The surface covered by the binder in this work lay on a tail terminator protein from Paraburkholderia, and comprised a helical stretch, the loop that follows it and a small part of a strand. The binder was a nanobody (VHH) of 113 residues. All structures and binding outcomes described here were predicted by computation, and none was measured.

The target sequence, which may be one domain of the protein, was: MTTPFDDVLDAFEQAARSVPGFNGHAWVEREEKIDREEMPAALILPGEMVPVDLGGDTTAMNFIVKVLVFIGGERPSRRFYPLAADLHQELTWNVALQRLLAELPAPAMGEAEYDNHDGFTGIFQIRYALRLPVERSNISQPA

The starting nanobody was: DVQLVESGGGLVQPGGSLRLSCAASESDFSSYSWAWYRQGPGEQRELVAVINSYGSTNYADSVKGRFTISRDNAKNMVYLLMSNLRPEDTAVYYCNRGPRGPWGQGTQVTVSS

The predicted pose of the binder on its target:
Amino acid sequence: MTTPFDDVLDAFEQAARSVPGFNGHAWVEREEKIDREEMPAALILPGEMVPVDLGGDTTAMNFIVKVLVFIGGERPSRRFYPLAADLHQELTWNVALQRLLAELPAPAMGEAEYDNHDGFTGIFQIRYALRLPVERSNISQPA
Amino acid sequence: DVQLVESGGGLVQPGGSLRLSCAASESDFSSYSWAWYRQGPGEQRELVAVINSYGSTNYADSVKGRFTISRDNAKNMVYLLMSNLRPEDTAVYYCNRGPRGPWGQGTQVTVSS
Repeated sequence: MTTPFDDVLDAFEQAARSVPGFNGHAWVEREEKIDREEMPAALILPGEMVPVDLGGDTTAMNFIVKVLVFIGGERPSRRFYPLAADLHQELTWNVALQRLLAELPAPAMGEAEYDNHDGFTGIFQIRYALRLPVERSNISQPA
Repeated sequence: DVQLVESGGGLVQPGGSLRLSCAASESDFSSYSWAWYRQGPGEQRELVAVINSYGSTNYADSVKGRFTISRDNAKNMVYLLMSNLRPEDTAVYYCNRGPRGPWGQGTQVTVSS
């Protein structure tokens, strides 16, 4: 059995791979450089984890998941927003996430970064602040 | 502790319309996404529509183009406008900010000729 955090990351990967615009180019913690031919692509990274108290028998974790969207070529910001909307729809209706999360996923957009060393690339960050209910005696399991 | 009161359900003919309301006793209402779920006879509760804190909406495929979710942050209210209702929309409708309770009593929608 994987940890609930691994299950969340896997669900993000599955949801991103279901977005047609990514054409299956989505990975958790991929180390290899993302090739131009693989763009648009999504890179899913774990972020901060902070315990919080929900009261009663349950403790929760605030878990940040970062999605980096790589878009090469012209007008990457214009092509980003439809991809982000499609991703959010896939995450919202993802069955595994519905079973894991205490609250519906809510995105916050980070600033875009642009790189022009190997052709023009936009890198867009989406931050998901998630709440996972876990038992106080076993942080590795969902409540 | 959130309390949820759903209302506005009823008996309606196919093709008809209803507007559901949800009053939420949540001090931080505006910061959450809110959703409508429904549970038909003998079925599991399913997500129908979502509205995030910025007002963006998402819908189940079965209701796209027929249902509209909205929110009023000043009144802590969530709404579901249902149009062109079908018999398969018959269910108890619930509002919530996530897939795990607590749940309100719900409001029954029955679509029957």

Residues were numbered sequentially along each chain, without an antibody numbering scheme. The target's helices contributed H88, Q89, T92, W93, Q98, R99 and L100, the loop ran from L101 to L104, and the strand supplied P133. Each design carried one substitution and was compared with the baseline, the best design up to that point. The first baseline was the starting nanobody, which could not be placed reliably on the target.

## Design 1: position 97

Substituting R to L at position 97, in CDR3, was computed to be unfavorable. A long, positively charged side chain gave way to a branched hydrophobic one. Neither version had a dependable binding mode, so no contact could account for the loss, and R97 was kept.

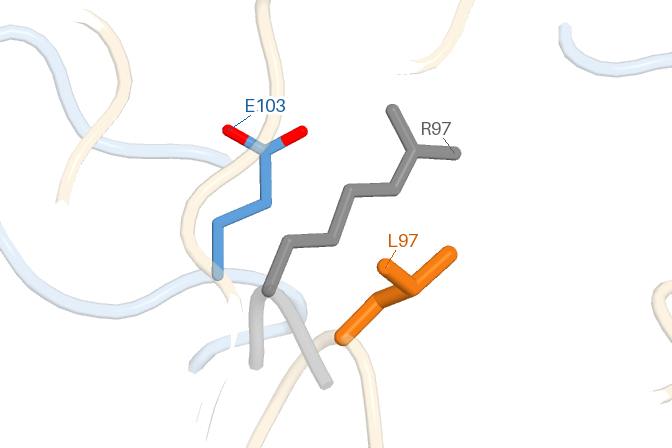
R to L at position 97 is shown near target E103, with the old side chain in gray, the new one in orange and target residues in blue. Throughout, dashed lines are the polar contacts of just the one model drawn; the description keeps to bonds found in a majority of the models.

## Design 2: position 32

The Y to L substitution at position 32, in CDR1, ranked worse than the baseline. It removed an aromatic ring and its hydroxyl, but the nanobody's placement was uncertain both before and after, leaving the cause unknown. The tyrosine stayed.

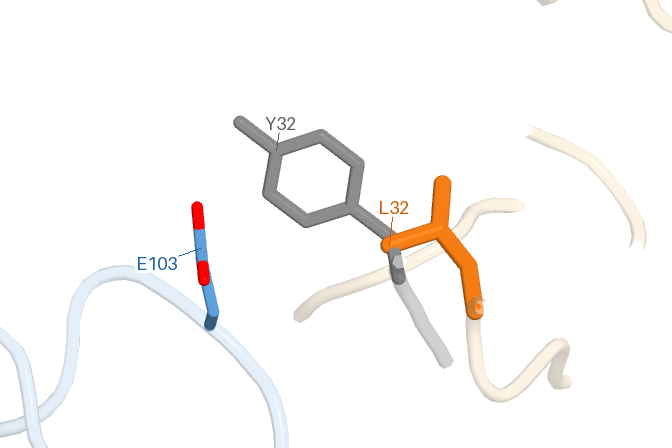
Y to L at position 32 is drawn with target E103.

## Design 3: position 59

Changing Y to V at position 59, in CDR2, gave a predicted loss. Valine is smaller than tyrosine and branches close to the backbone. Without a trustworthy complex for either sequence, neither property could be tied to the result, and the baseline was unchanged.

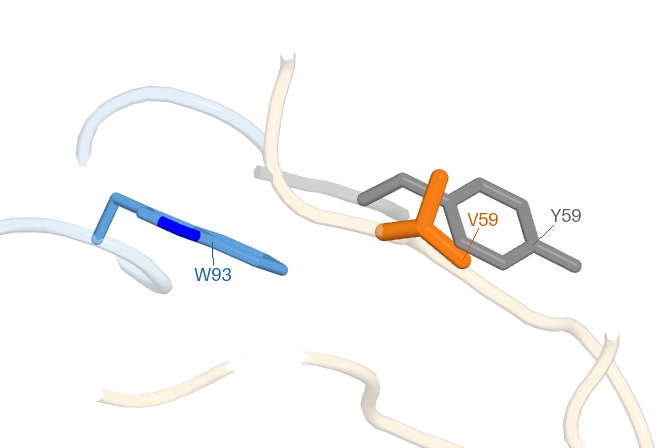
Y to V at position 59 appears beside target W93.

## Design 4: position 54

With Y to R at position 54, also in CDR2, the nanobody underperformed in silico. The added positive charge produced no well-defined complex, so there were no contacts to interpret. The substitution was discarded.

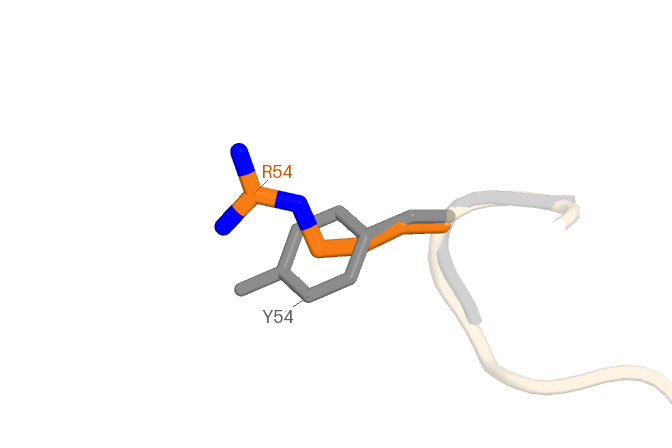
Y to R at position 54 is shown with the old binder laid onto the new pose and no target residue near enough to draw.

## Design 5: position 99

Predicted affinity increased with P to S at position 99, in CDR3. The nanobody now adopted a credible binding mode, in which its S99 lay against target Q98 and formed a hydrogen bond with it. Serine offers a small hydroxyl suited to a glutamine amide, and it also lifts the backbone restriction imposed by proline. Either effect may have helped the loop settle. This design became the baseline.

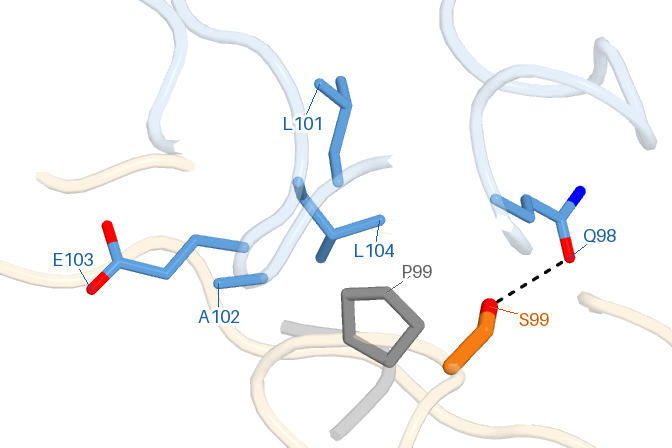
P to S at position 99 is shown among target Q98, L101, A102, E103 and L104.

## Design 6: position 101

The G to N substitution at position 101, in CDR3, ranked worse. The glycine had made no persistent contact with the target, whereas the asparagine hydrogen-bonded to the backbone of target A102. At the same time, binder S99 lost its packing and its original hydrogen bond with target Q98, bonding to that residue's backbone instead. The new bond apparently did not compensate for this rearrangement, and glycine was retained.

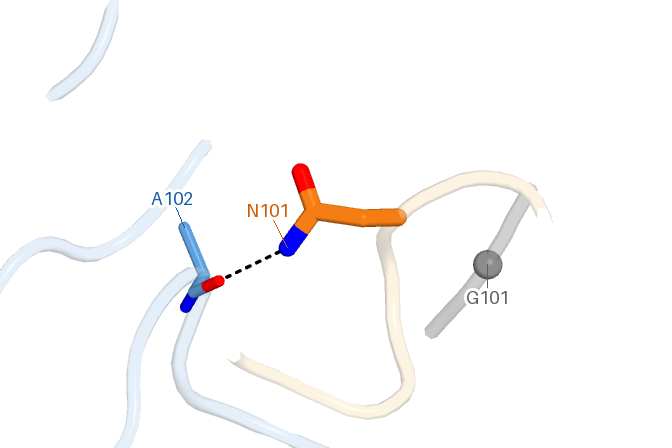
G to N at position 101 is drawn with target A102.

## Design 7: position 33

Substituting S to K at position 33, in CDR1, caused a large predicted loss. The serine had rested against target L104, and with lysine the complex was no longer reliably defined. A long, charged side chain was probably a poor fit for a close approach to leucine. S33 remained.

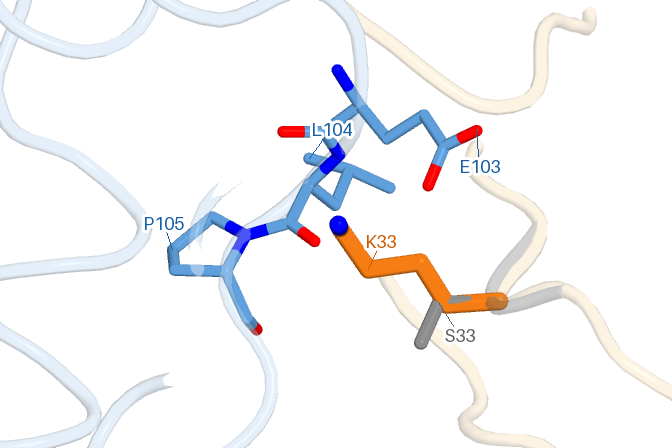
S to K at position 33 is shown near target E103, L104 and P105, with the variant laid onto the earlier design's pose.

## Design 8: position 100

With R to G at position 100, in CDR3, predicted affinity decreased sharply. The arginine had hydrogen-bonded to the backbone of target R99 and leaned on target P133. Glycine left no clear binding mode, which suggested that this position needed a side chain to fill space against the target, although added loop flexibility may also have mattered. The change was dropped.

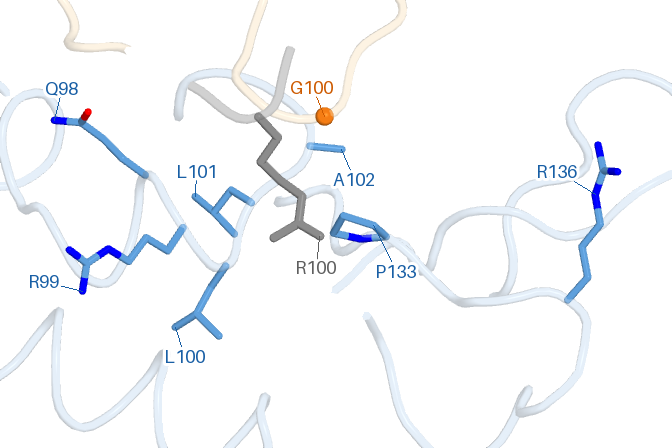
R to G at position 100 is shown with target Q98 through A102, P133 and R136.

## Design 9: position 100

The R to L substitution at position 100 outperformed the baseline in silico. Leucine gave up the hydrogen bond to the backbone of target R99, but kept the contact with P133 and extended its packing to target R99, L101 and A102. This largely nonpolar patch seemed to reward hydrophobic coverage more than a polar bond, and removing a positive charge near target R99 may have helped. The new baseline carried both S99 and L100.

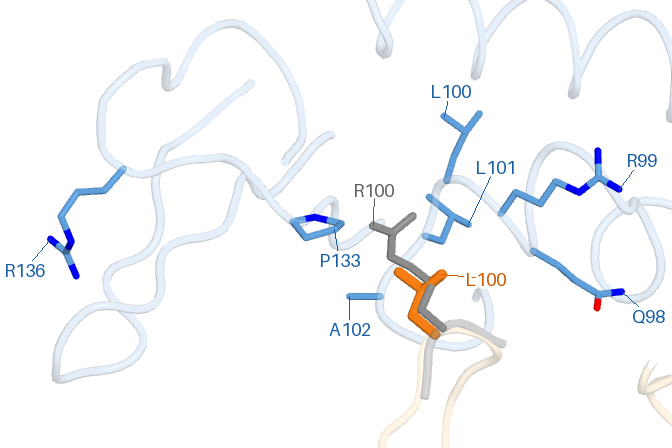
R to L at position 100 is drawn alongside target Q98 through A102, P133 and R136.

## Design 10: position 59

Changing Y to P at position 59 was computed to be strongly unfavorable. The backbone of binder Y59 had formed a hydrogen bond with target Q89, and the proline variant could not be positioned with confidence. Proline lacks an amide hydrogen and constrains the chain, so it may have disrupted this geometry. Since valine had also fared worse, the tyrosine side chain itself may have mattered too, and it was kept.

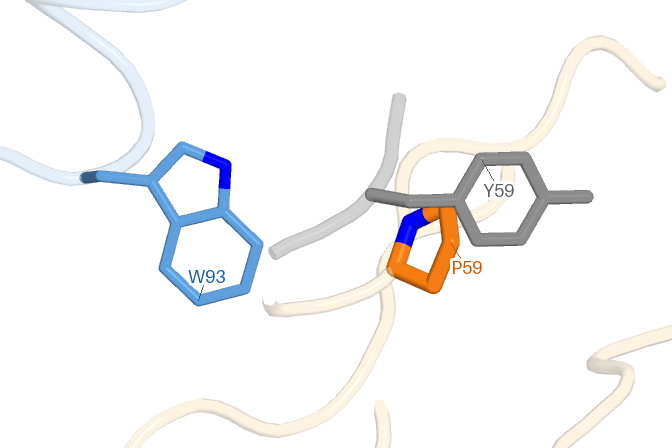
Y to P at position 59 appears with target W93.

## Design 11: position 99

The S to H substitution at position 99 ranked far worse. Serine's hydrogen bond and close fit with target Q98 gave way to an uncertain complex. Histidine can also form hydrogen bonds, so its bulk or geometry was the likelier problem. Together with the original proline, this pointed to a preference for a small polar residue, and S99 was preserved.

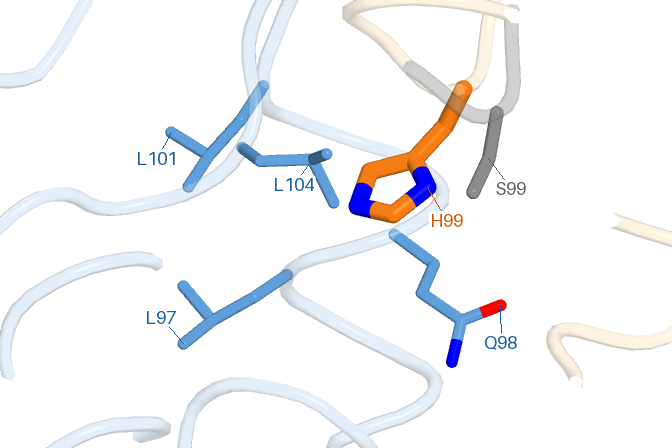
S to H at position 99 is shown with target L97, Q98, L101 and L104.

## Design 12: position 100

Replacement of L to F at position 100 brought a large predicted loss. Leucine had nestled against target R99, L101, A102 and P133, whereas phenylalanine yielded no dependable placement. Hydrophobicity alone therefore seemed insufficient. Glycine was presumably too small, arginine adaptable but less complementary, and the rigid ring too large or awkwardly shaped. Leucine stayed.

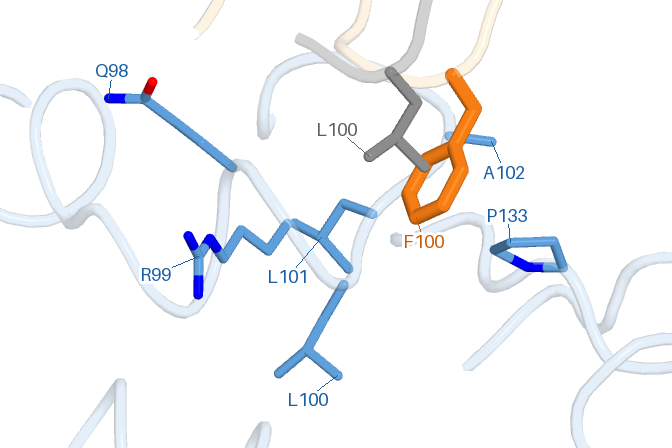
L to F at position 100 is drawn with target Q98 through A102 and P133.

## Design 13: position 97

With R to M at position 97, the nanobody underperformed by a wide margin in silico. Binder R97 had made a backbone-to-backbone hydrogen bond with target L104, and the methionine variant lost its defined binding mode. That bond alone did not explain the result, because methionine has the same backbone. As leucine had also been unfavorable, the positive charge near target E103 may have been important. R97 was retained.

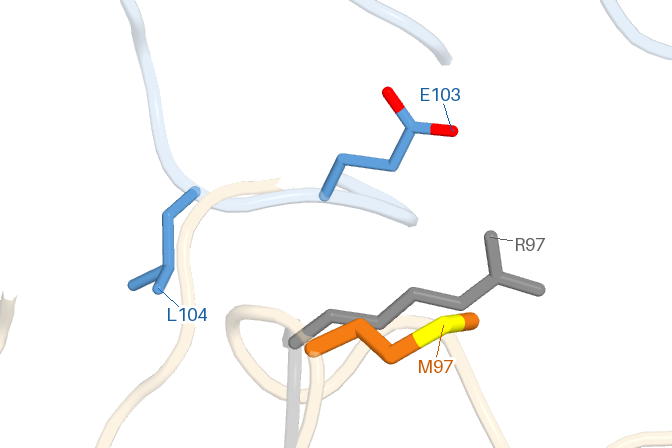
R to M at position 97 is shown near target E103 and L104, with the variant laid onto the earlier design's pose.

## Design 14: position 35

The A to G substitution at position 35, in CDR1, ranked far worse. Both residues only grazed target L104, and the differences lay elsewhere. Binder L47 lost its packing on target T92 and its backbone hydrogen bond to W93, and binder Y59 lost its backbone bond to Q89. Instead, L47 met target Q98 and binder Q44 hydrogen-bonded to target R99. The alanine's methyl group may have supported the binding face, which shifted without it. The baseline stood.

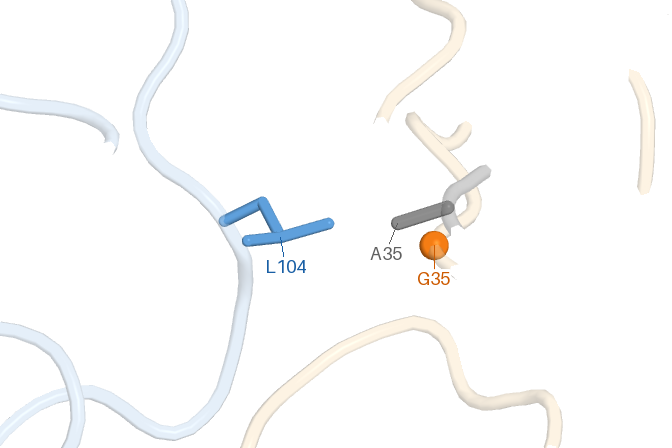
A to G at position 35 is drawn with target L104.

## Design 15: position 32

Predicted affinity decreased markedly with Y to W at position 32. The tyrosine had lain against target E103, but tryptophan left the nanobody without a reliable position. Its larger double ring may not have fitted there, while the earlier leucine result suggested that simply being smaller was not enough. Y32 was kept.

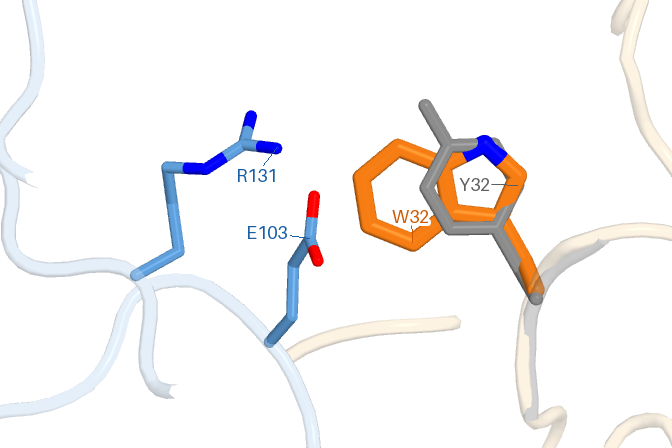
Y to W at position 32 is shown near target E103 and R131, with the variant laid onto the earlier design's pose.

## Design 16: position 58

Changing N to L at position 58, in CDR2, gave a predicted gain. The asparagine had hydrogen-bonded to target Q89 and touched W93. Leucine surrendered that bond but spread across target H88, Q89, T92 and W93. Covering the tryptophan ring and the nonpolar parts of its neighbors was plausibly worth more than a hydrogen bond that water could replace. This design became the baseline.

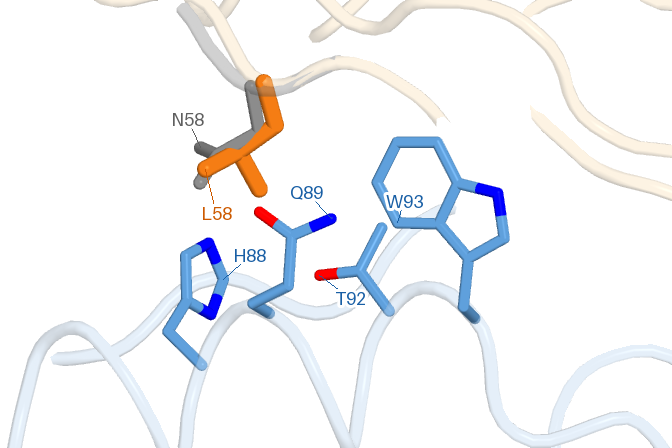
N to L at position 58 is shown with target H88, Q89, T92 and W93.

## Design 17: position 32

The Y to H substitution at position 32 was computed to be about neutral. Tyrosine's packing against target E103 was exchanged for a hydrogen bond to the same residue. Considered with leucine and tryptophan, this suggested that a single ring with a polar group suited the position. With no clear advantage for histidine, tyrosine remained.

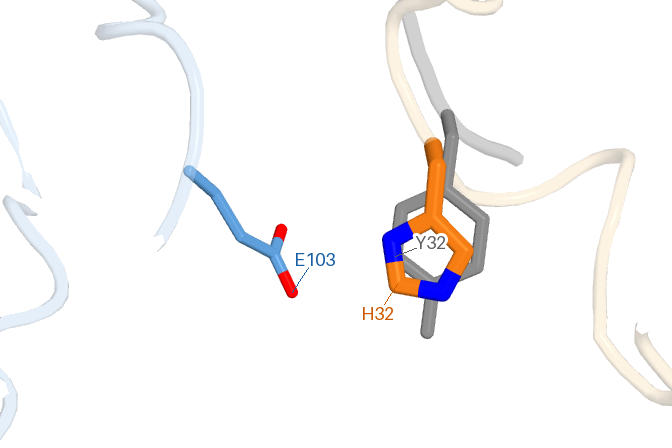
Y to H at position 32 is drawn with target E103.

## The preferences of the target surface

The best design overall was design 16, which combined P to S at position 99, R to L at position 100 and N to L at position 58. It ranked far better than the starting nanobody, although its predicted interface was only moderately confident.

Its sequence was: DVQLVESGGGLVQPGGSLRLSCAASESDFSSYSWAWYRQGPGEQRELVAVINSYGSTLYADSVKGRFTISRDNAKNMVYLLMSNLRPEDTAVYYCNRGSLGPWGQGTQVTVSS

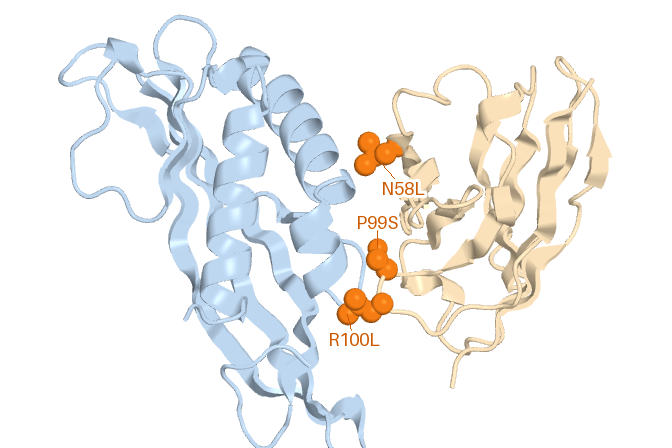
The whole final complex is shown with the target in pale blue, the binder in pale orange and the side chains that differ from the start as orange spheres.

The predictions favored hydrophobic coverage of two patches. Around target W93, binder L58 was joined by V50 and the framework residues L47 and A60, with backbone hydrogen bonds from L47 to target W93 and from Y59 to target Q89. On the patch formed by target R99, L101, A102 and P133, leucine was the preferred residue at binder position 100. At both 58 and 100, broader packing ranked above a polar side chain's hydrogen bond.

Elsewhere, the predictions favored specific polar partners. Target Q98 was best served by the small hydroxyl of binder S99. Target E103 suited tyrosine or histidine at binder position 32, and in the final model it formed a salt bridge with binder R97, whose backbone also bonded to that of target L104. Binder S33 and V50 lay against that leucine.

The computed results argued against added bulk at binder positions 32, 33, 99 and 100, glycine at 35 or 100, proline at 59 or 99, and nonpolar replacements for R97. They also favored leaving Y54, Y59 and G101 as they were.